# Editing a minibinder against an FMN-binding protein

Target, an FMN-binding protein from an Acidobacteriota bacterium: MLFWLLMLNGNRDFYSHDEAMLNLFPQHTQKTLVWGHWDQVPVTLKRQLEADPELRDARLEGEFEVYAVSKEHQFLGWTVLTEEFGKHQPMTIMVAIRPDYSVSGALLVTFRENRGYGIKHPKFQKQFNDKTTNDPIEVGIDIVHVSGSTISSRAMALGVRKALRVVAELNHAGYP

Starting binder: MESFEEFFGKFKFLYEQFSPEDVEEMRERLKKKYEEDKLNKSDLKVELYKMIGEFRERQERRRR

Computed backbone of the complex, before any changes:
């Protein structure tokens, strides 16, 4: 009965948050919550994100989790779980970022619309691998959209740009 | 070369969720481990985040 109610709402939960993290960091042994909600992010960082022209229209509300991830004594990097609007509803993505501030993976976690979930396909998601803040990460430049899913393709790219910026500022990485 | 103080100071946004007293305690504890165990940067980052988790849990207990 509950399963039928979830299907009627059109949501597709591809992963729990723990499953997504395990997919992105299969050998991790611990994780530490850095921020579990946007209210925990310093106001000065939020202002920087809002002012960034590459993050125009980025969603700074809804689900947001940042974890530091490690295997024993080896720091593996971070995950950022965040929302971006598709056409009418937010989608939830998780982005894994290496200690050198490059993307190691990006996953669609939850999709809340009837169309546009083609971005779940591994060929699309793999395009974000190895991207940094020095890359455009923009449909029509370095990201090829999924046919029939242009809006959600752009939304996922925006979410990846946001995740990279959040982690860079968290660690004050300061690329030249 | 990056000193311990330079390394520790890079995480200012991380520390803003904690009191200055807690941050000073973190600094002293991490510095001690750095000096005694001769940790590399990767190990130091792991220890920093472990400590953040511990202090976050402590902060939550004190609110109750």
């Amino acid at each position: 009965m509950l399963f039928w109610l979830l299907m009627l709402n059109g949501n597709r939960d591809f992963y729990s948050h723990d499953e997504a993290m395990l997919n992105l960091f299969p050998q991790h042994t611990q994780k530490t919550l850095v921020w579990g909600h946007w209210d925990q992010v310093p106001v000065t960082l939020k202002r920087q994100l809002e002012a960034d022209p590459e993050l125009r229209d980025a969603r700074l509300e809804g689900e947001f989790e940042v974890y530091a991830v490690s295997k024993e004594h080896q720091f593996l990097g971070w995950t950022v779980l965040t929302e971006e609007f598709g056409k009418h509803q937010p989608m939830t993505i998780m982005v894994a970022i290496r200690p050198d501030y490059s993307v190691s993976g990006a996953l669609l976690v939850t999709f809340r619309e009837n169309r546009g979930y083609g971005i779940k396909h591994p060929k699309f998601q793999k395009q974000f691998n190895d991207k940094t803040t020095n890359d455009p990460i923009e449909v029509g430049i370095d990201i090829v959209h999924v046919s029939g899913s242009t809006i959600s393709s752009r939304a996922m790219a925006l979410g990846v740009r946001k995740a990279l910026r959040v982690v860079a500022e968290l660690n004050h990485a300061g690329y030249p | 070369m990056e000193s311990f103080e330079e390394f520790f100071g890079k995480f200012k946004f991380l520390y803003e969720q904690f009191s200055p007293e807690d941050v000073e305690e973190m600094r002293e504890r991490l510095k001690k481990k750095y000096e005694e165990d001769k940790l590399n940067k990767s190990d130091l980052k792991v220890e920093l985040y472990k400590m953040i988790g511990e202090f976050r849990e402590r902060q939550e207990r004190r609110r109750r």

All structures and binding effects here were computed, not measured, and may be mistaken.

## Candidate 1: K45M, K50D

The predicted grip of the K45M, K50D variant on the target loosened relative to its parent, the starting binder. Both edits removed positive charge from binder helix 4. Neither design had a reliable placement on the target, so contacts could not explain the loss.

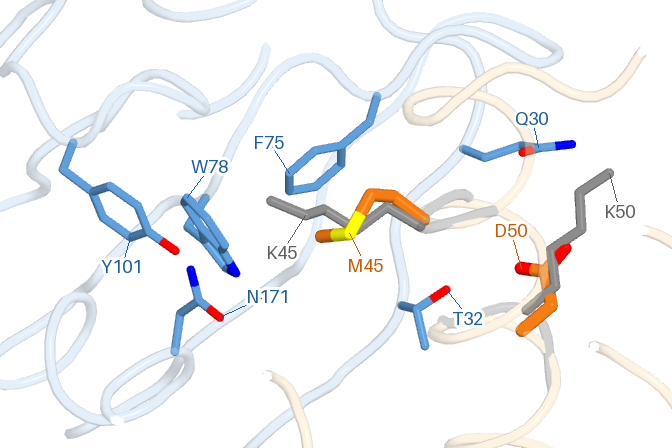
K45M and K50D, with old side chains gray, new ones orange and target residues, including Thr32, Phe75 and Asn171, blue. In every panel, a dashed line is a polar contact in that particular model; the discussion ignores those that don't recur across predictions.

## Candidate 2: F13L, Y49F

With F13L and Y49F included, the binder was expected to underperform the parent. Helix 2 lost an aromatic ring and helix 4 a hydroxyl, but the binding mode remained too uncertain to blame either.

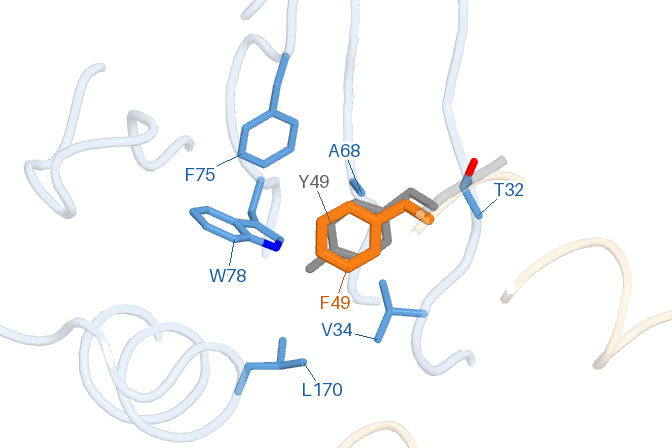
Y49F with target Thr32, Val34, Phe75 and Trp78.

## Candidate 3: R56Y

The modelled interface after R56Y was plausibly less stable than the parent's. A flexible, positive side chain on helix 4 became a neutral aromatic one, with no trustworthy contacts to show why that hurt.

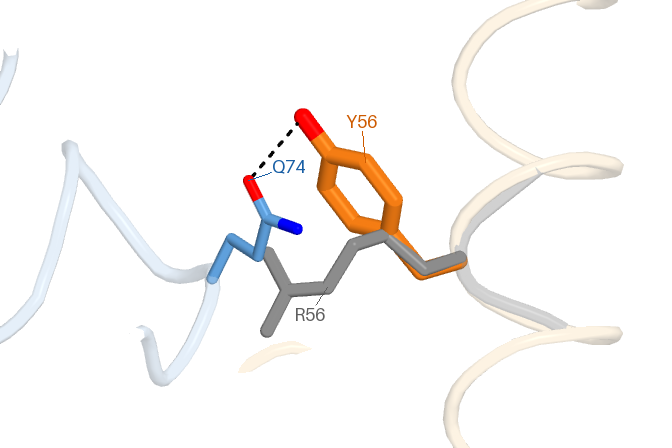
R56Y with target Gln74, the old binder overlaid on the new pose.

## Candidate 4: Y49F, K50T

With Y49F and K50T, predicted binding came out weaker than for the parent. These neighboring helix 4 edits removed a hydroxyl and a charge, and the binder still found no settled position.

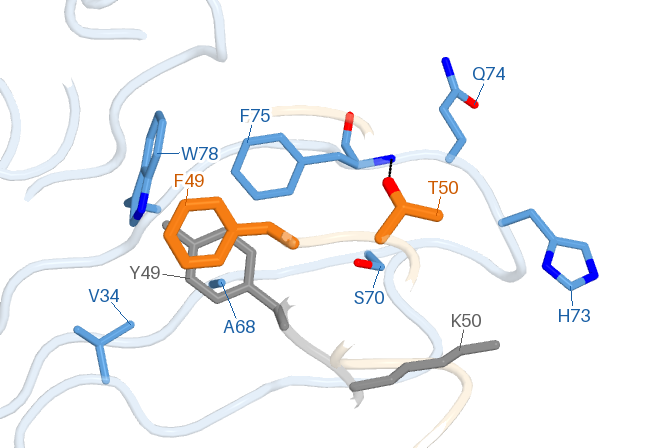
Y49F and K50T with target Val34, His73, Phe75 and Trp78.

## Candidate 5: E16K, Y49H

Introducing E16K and Y49H gave a decline in predicted binding. One reversed a charge on helix 2, and the other put a smaller, more polar ring on helix 4. Their roles could not be read from the unreliable structures.

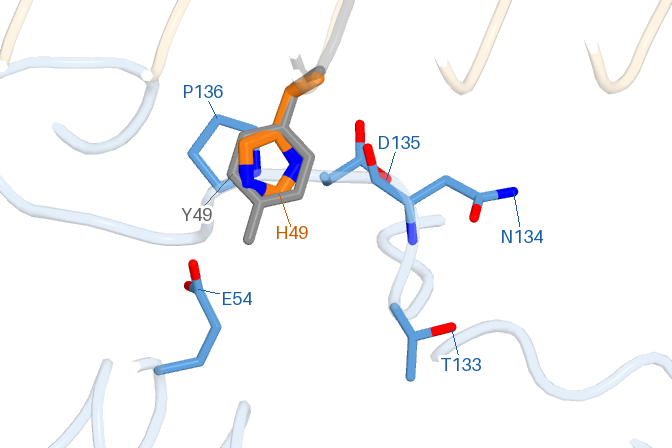
Y49H with target Glu54 and Thr133 through Pro136, the old binder overlaid on the new pose.

## Candidate 6: S42L, E47R

The computed grip of the S42L, E47R variant loosened. Helix 4 traded a small hydroxyl-bearing residue for a hydrophobic one, and an acid for a base. Again, no dependable interface offered a reason.

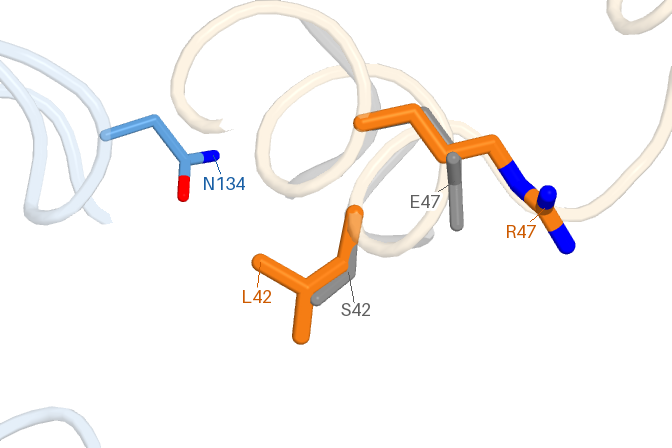
S42L and E47R with target Asn134, the old binder overlaid on the new pose.

## Candidate 7: K50D

With K50D alone, the binder was expected to track the parent closely, and the parent was kept. Placement stayed uncertain. Since this helix 4 charge reversal was tolerated, the loss in candidate 1 probably came from K45M or from the pairing.

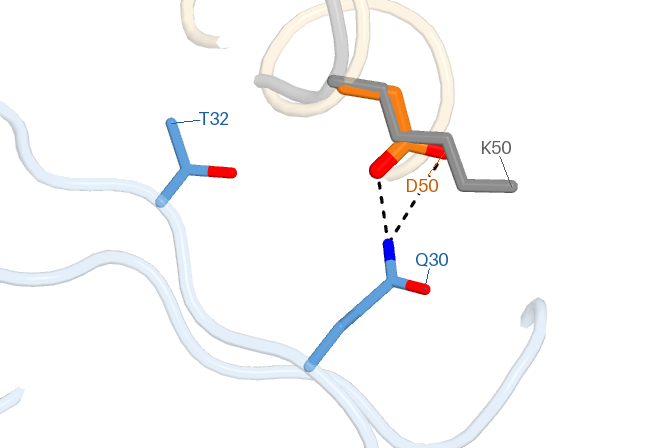
K50D with target Gln30 and Thr32.

## Candidate 8: F11L, D43I

The modelled interface after F11L and D43I was plausibly far more stable, and this candidate became the parent. The binder now had a credible placement. Its Leu11, in the loop after helix 1, brushed target Leu170 and Asn171, while its Ile43, on helix 4, grazed target His73.

Such light contacts hardly explained so large a gain. Shrinking the loop residue or removing the acid may have let the rest of the binder seat itself, but this pair could not separate the two.

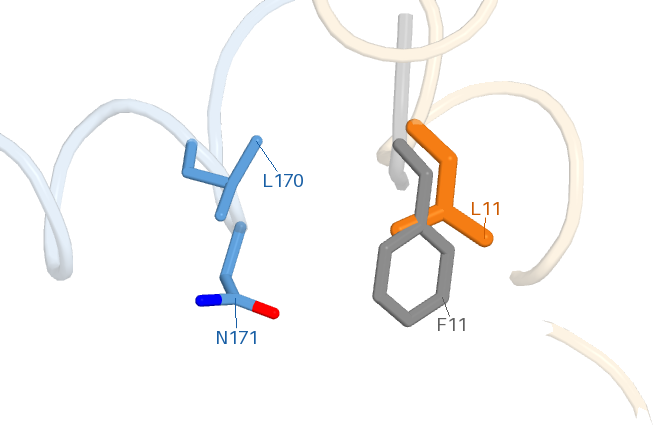
F11L with target Leu170 and Asn171.

## Candidate 9: Q17T, Y49F

With Q17T and Y49F, predicted binding came out far weaker than for the parent. Binder Gln17, in a loop, had hydrogen-bonded to the backbone of target Val34. Binder Tyr49 had rested against Thr32, Val34, Ala68 and Phe75 on the target's strands, hydrogen-bonding to Trp78 and, through a backbone interaction, to Thr32.

The edited binder lost its defined placement. Threonine may have been too short to reach Val34, and phenylalanine lacked the hydroxyl that probably engaged Trp78. Either could have been responsible.

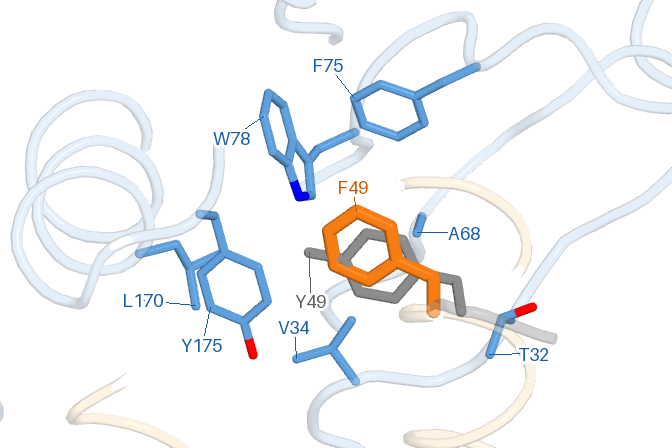
Y49F with target Thr32, Val34, Ala68, Phe75 and Trp78.

## Candidate 10: E16V, Y49T

Introducing E16V and Y49T gave a steep decline in predicted binding, and no reliable complex remained. Binder Glu16 had lain against target Pro42. Threonine kept a hydroxyl at position 49 but probably could neither cover the strand surface nor reach target Trp78. Both replacements were also beta-branched, which tends to disfavor helices, so the cause stayed ambiguous.

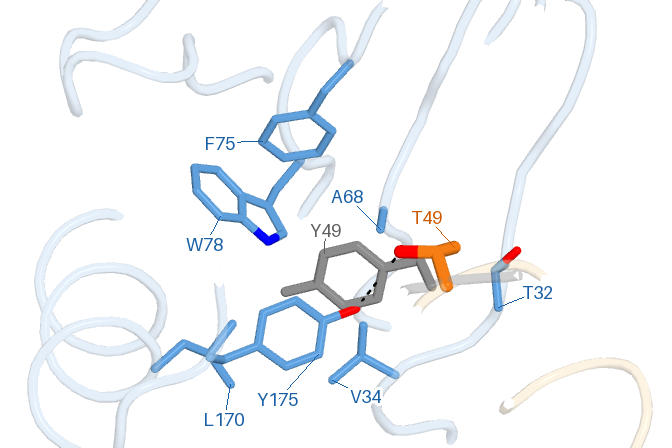
Y49T with target Thr32, Val34, Ala68, Phe75 and Trp78.

## Candidate 11: E6R, L11F

The predicted grip of the E6R, L11F variant loosened sharply. On binder helix 1, Glu6 had skimmed target Tyr175, whereas Arg6 made no lasting contact. The restored Phe11 pressed against target Asn171, where leucine had only brushed it and Leu170.

Binder Lys10 gained a backbone-to-backbone hydrogen bond with target His172, while binder Lys45 lost its bond to Asn171. This suggested a shift against the target's last helix, though neither edit was isolated here.

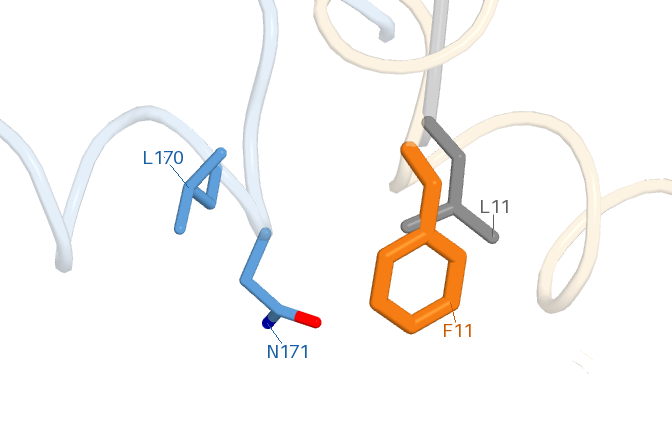
L11F with target Leu170 and Asn171.

## Candidate 12: E5M

With E5M included, the binder was expected to underperform the parent by a wide margin. Glu5, on binder helix 1, had made only glancing contact with target Tyr175, yet with methionine the placement became unreliable. The contacts did not explain this, although the acid may have helped keep that part of the helix facing solvent.

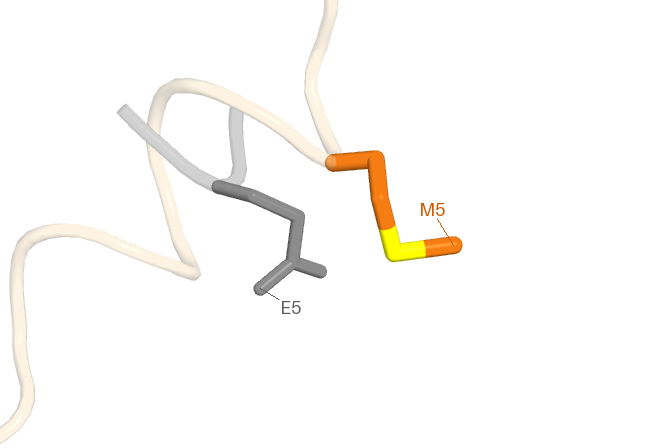
E5M, with no target residue near enough to draw.

## Candidate 13: F13L, M51L

The modelled interface after F13L and M51L was plausibly more stable, and both edits passed into the new parent. Binder Phe13 had spread over target Pro42, Thr44, Leu45, Glu169 and Ala173, while Leu13 kept to Pro42 and Glu169. Position 51, on binder helix 4, had no persistent target contact before or after.

Leucine may have fitted more comfortably between the target's helices, or M51L may have steadied the binder's fold. F13L had also appeared in candidate 2, but with Y49F and a different parent, so that loss said little about it.

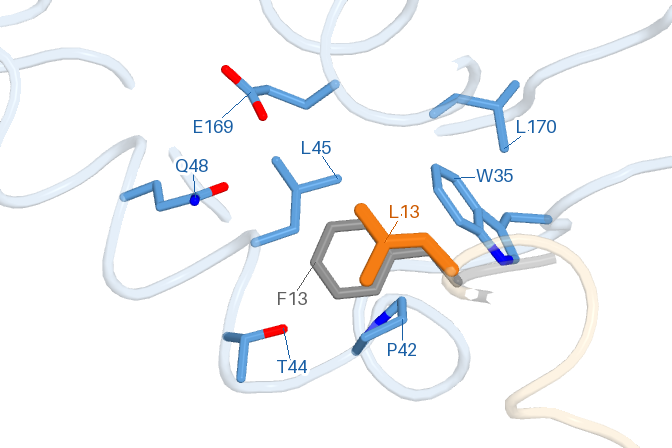
F13L with target Pro42, Thr44, Leu45 and Glu169.

## Candidate 14: V46Y, K50S

With V46Y and K50S, predicted binding came out weaker than for the parent. Binder Val46 had nestled against target His73, Gln74 and Phe75. Tyr46 kept His73 but otherwise leaned on Ser70 and Gln30, hydrogen-bonding to the latter. Ser50 gave up lysine's faint contact with target Gln30 and Thr32, and binder Ser42 gained a hydrogen bond to target Gln74.

The new bonds did not rescue the design. Perhaps the compact packing of valine was worth more, though K50S may have contributed.

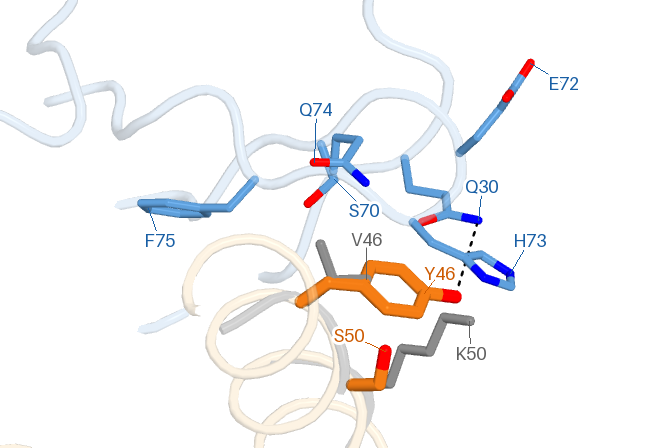
V46Y and K50S with target Gln30, Ser70, His73, Gln74 and Phe75.

## Candidate 15: Q17S, V46N

Introducing Q17S and V46N gave a large decline in predicted binding and left the binder's position unresolved. Serine was probably too short to keep the bond from binder Gln17 to the target Val34 backbone. Asparagine put a polar amide where valine had met target His73, Gln74 and Phe75. Both were credible causes.

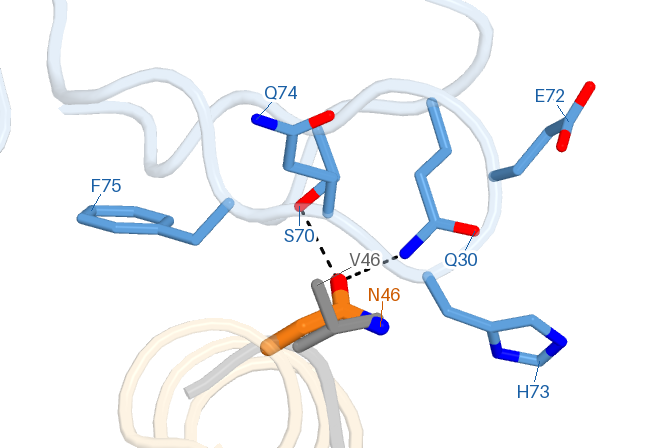
V46N with target His73, Gln74 and Phe75.

## Candidate 16: L11F

The computed grip of the L11F variant loosened greatly. Leucine and phenylalanine both sat against target Asn171, so the telling changes lay elsewhere. Binder Lys10 again gained a backbone bond with target His172. However, binder Gln17 lost its bond to target Val34, Lys45 its bond to Asn171, and Arg56 its packing against Leu33.

This single edit showed that leucine was favored at position 11, in agreement with candidates 8 and 11. The bulkier ring probably nudged the binder away from its contacts on the target's strands.

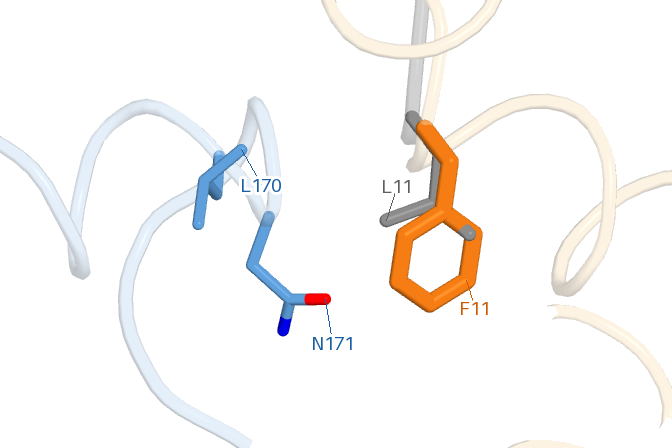
L11F with target Leu170 and Asn171.

## Candidate 17: I43E

With I43E included, the binder was expected to outbind the parent, and the edit was kept. Glu43, like isoleucine, only grazed target His73, and binder Lys45 lost its hydrogen bond to target Asn171, so the contacts did not account for the gain.

Glutamate may simply have suited a helix position at the interface rim. The result suggested that neither a hydrophobic residue at 43 nor the Lys45 bond was essential.

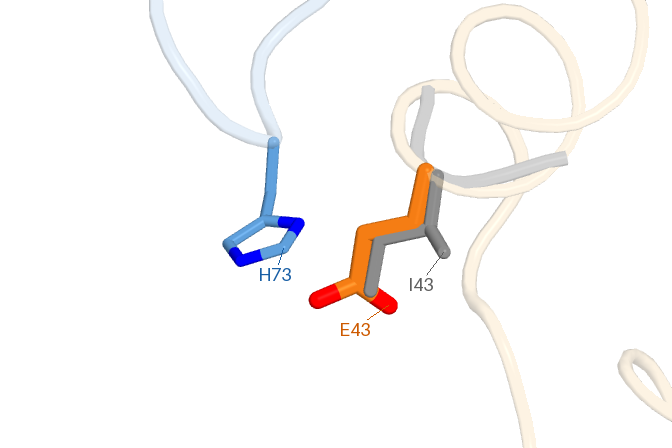
I43E with target His73.

## The final design

Candidate 17 was the best overall, carrying F11L, F13L, D43E and M51L relative to the start. Its predicted binding was far better than the starting binder's, and its interface was modelled with confidence.

Final binder: MESFEEFFGKLKLLYEQFSPEDVEEMRERLKKKYEEDKLNKSELKVELYKLIGEFRERQERRRR

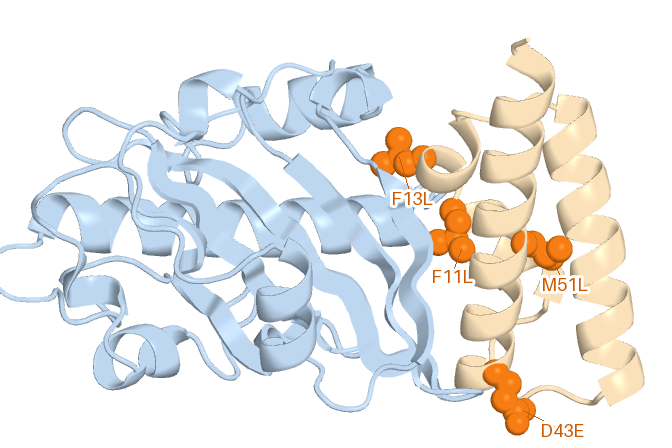
The final complex, with the target pale blue, the binder pale orange and side chains that differ from the start as orange spheres.

## What this target wants from a binder

On the target's strands, the predictions favored a ring with a hydroxyl at binder position 49. Tyr49 covered target Thr32, Val34, Ala68 and Phe75 and hydrogen-bonded to Trp78. Every candidate that replaced it fared worse, although it was never edited alone. Compact, hydrophobic Val46 filled in against target His73 through Phe75, and binder Lys45 and Ile52 added packing on Phe75 and Thr32, respectively.

Polar side chains engaged the target's backbone. Binder Gln17 and Arg56 both reached target Val34, with Arg56 also lying on Leu33, and binder Ser42 bonded to Phe75.

Around the target's helices, the predictions favored leucine over phenylalanine, clearly at binder position 11 and tentatively at 13. Leu11 met target Asn171, Leu13 met Pro42, Glu169 and Ala173, and Leu14 met Leu170. Binder Glu16 also rested on target Pro42, and the Lys10 backbone bonded to that of Ala173. At the rim, glutamate was preferred to methionine at binder position 5 and to isoleucine at 43.

The predictions argued most directly against Phe11 and Met5. On evidence from paired edits, they also discouraged shortening Gln17, replacing Tyr49, or making position 46 bulky or polar.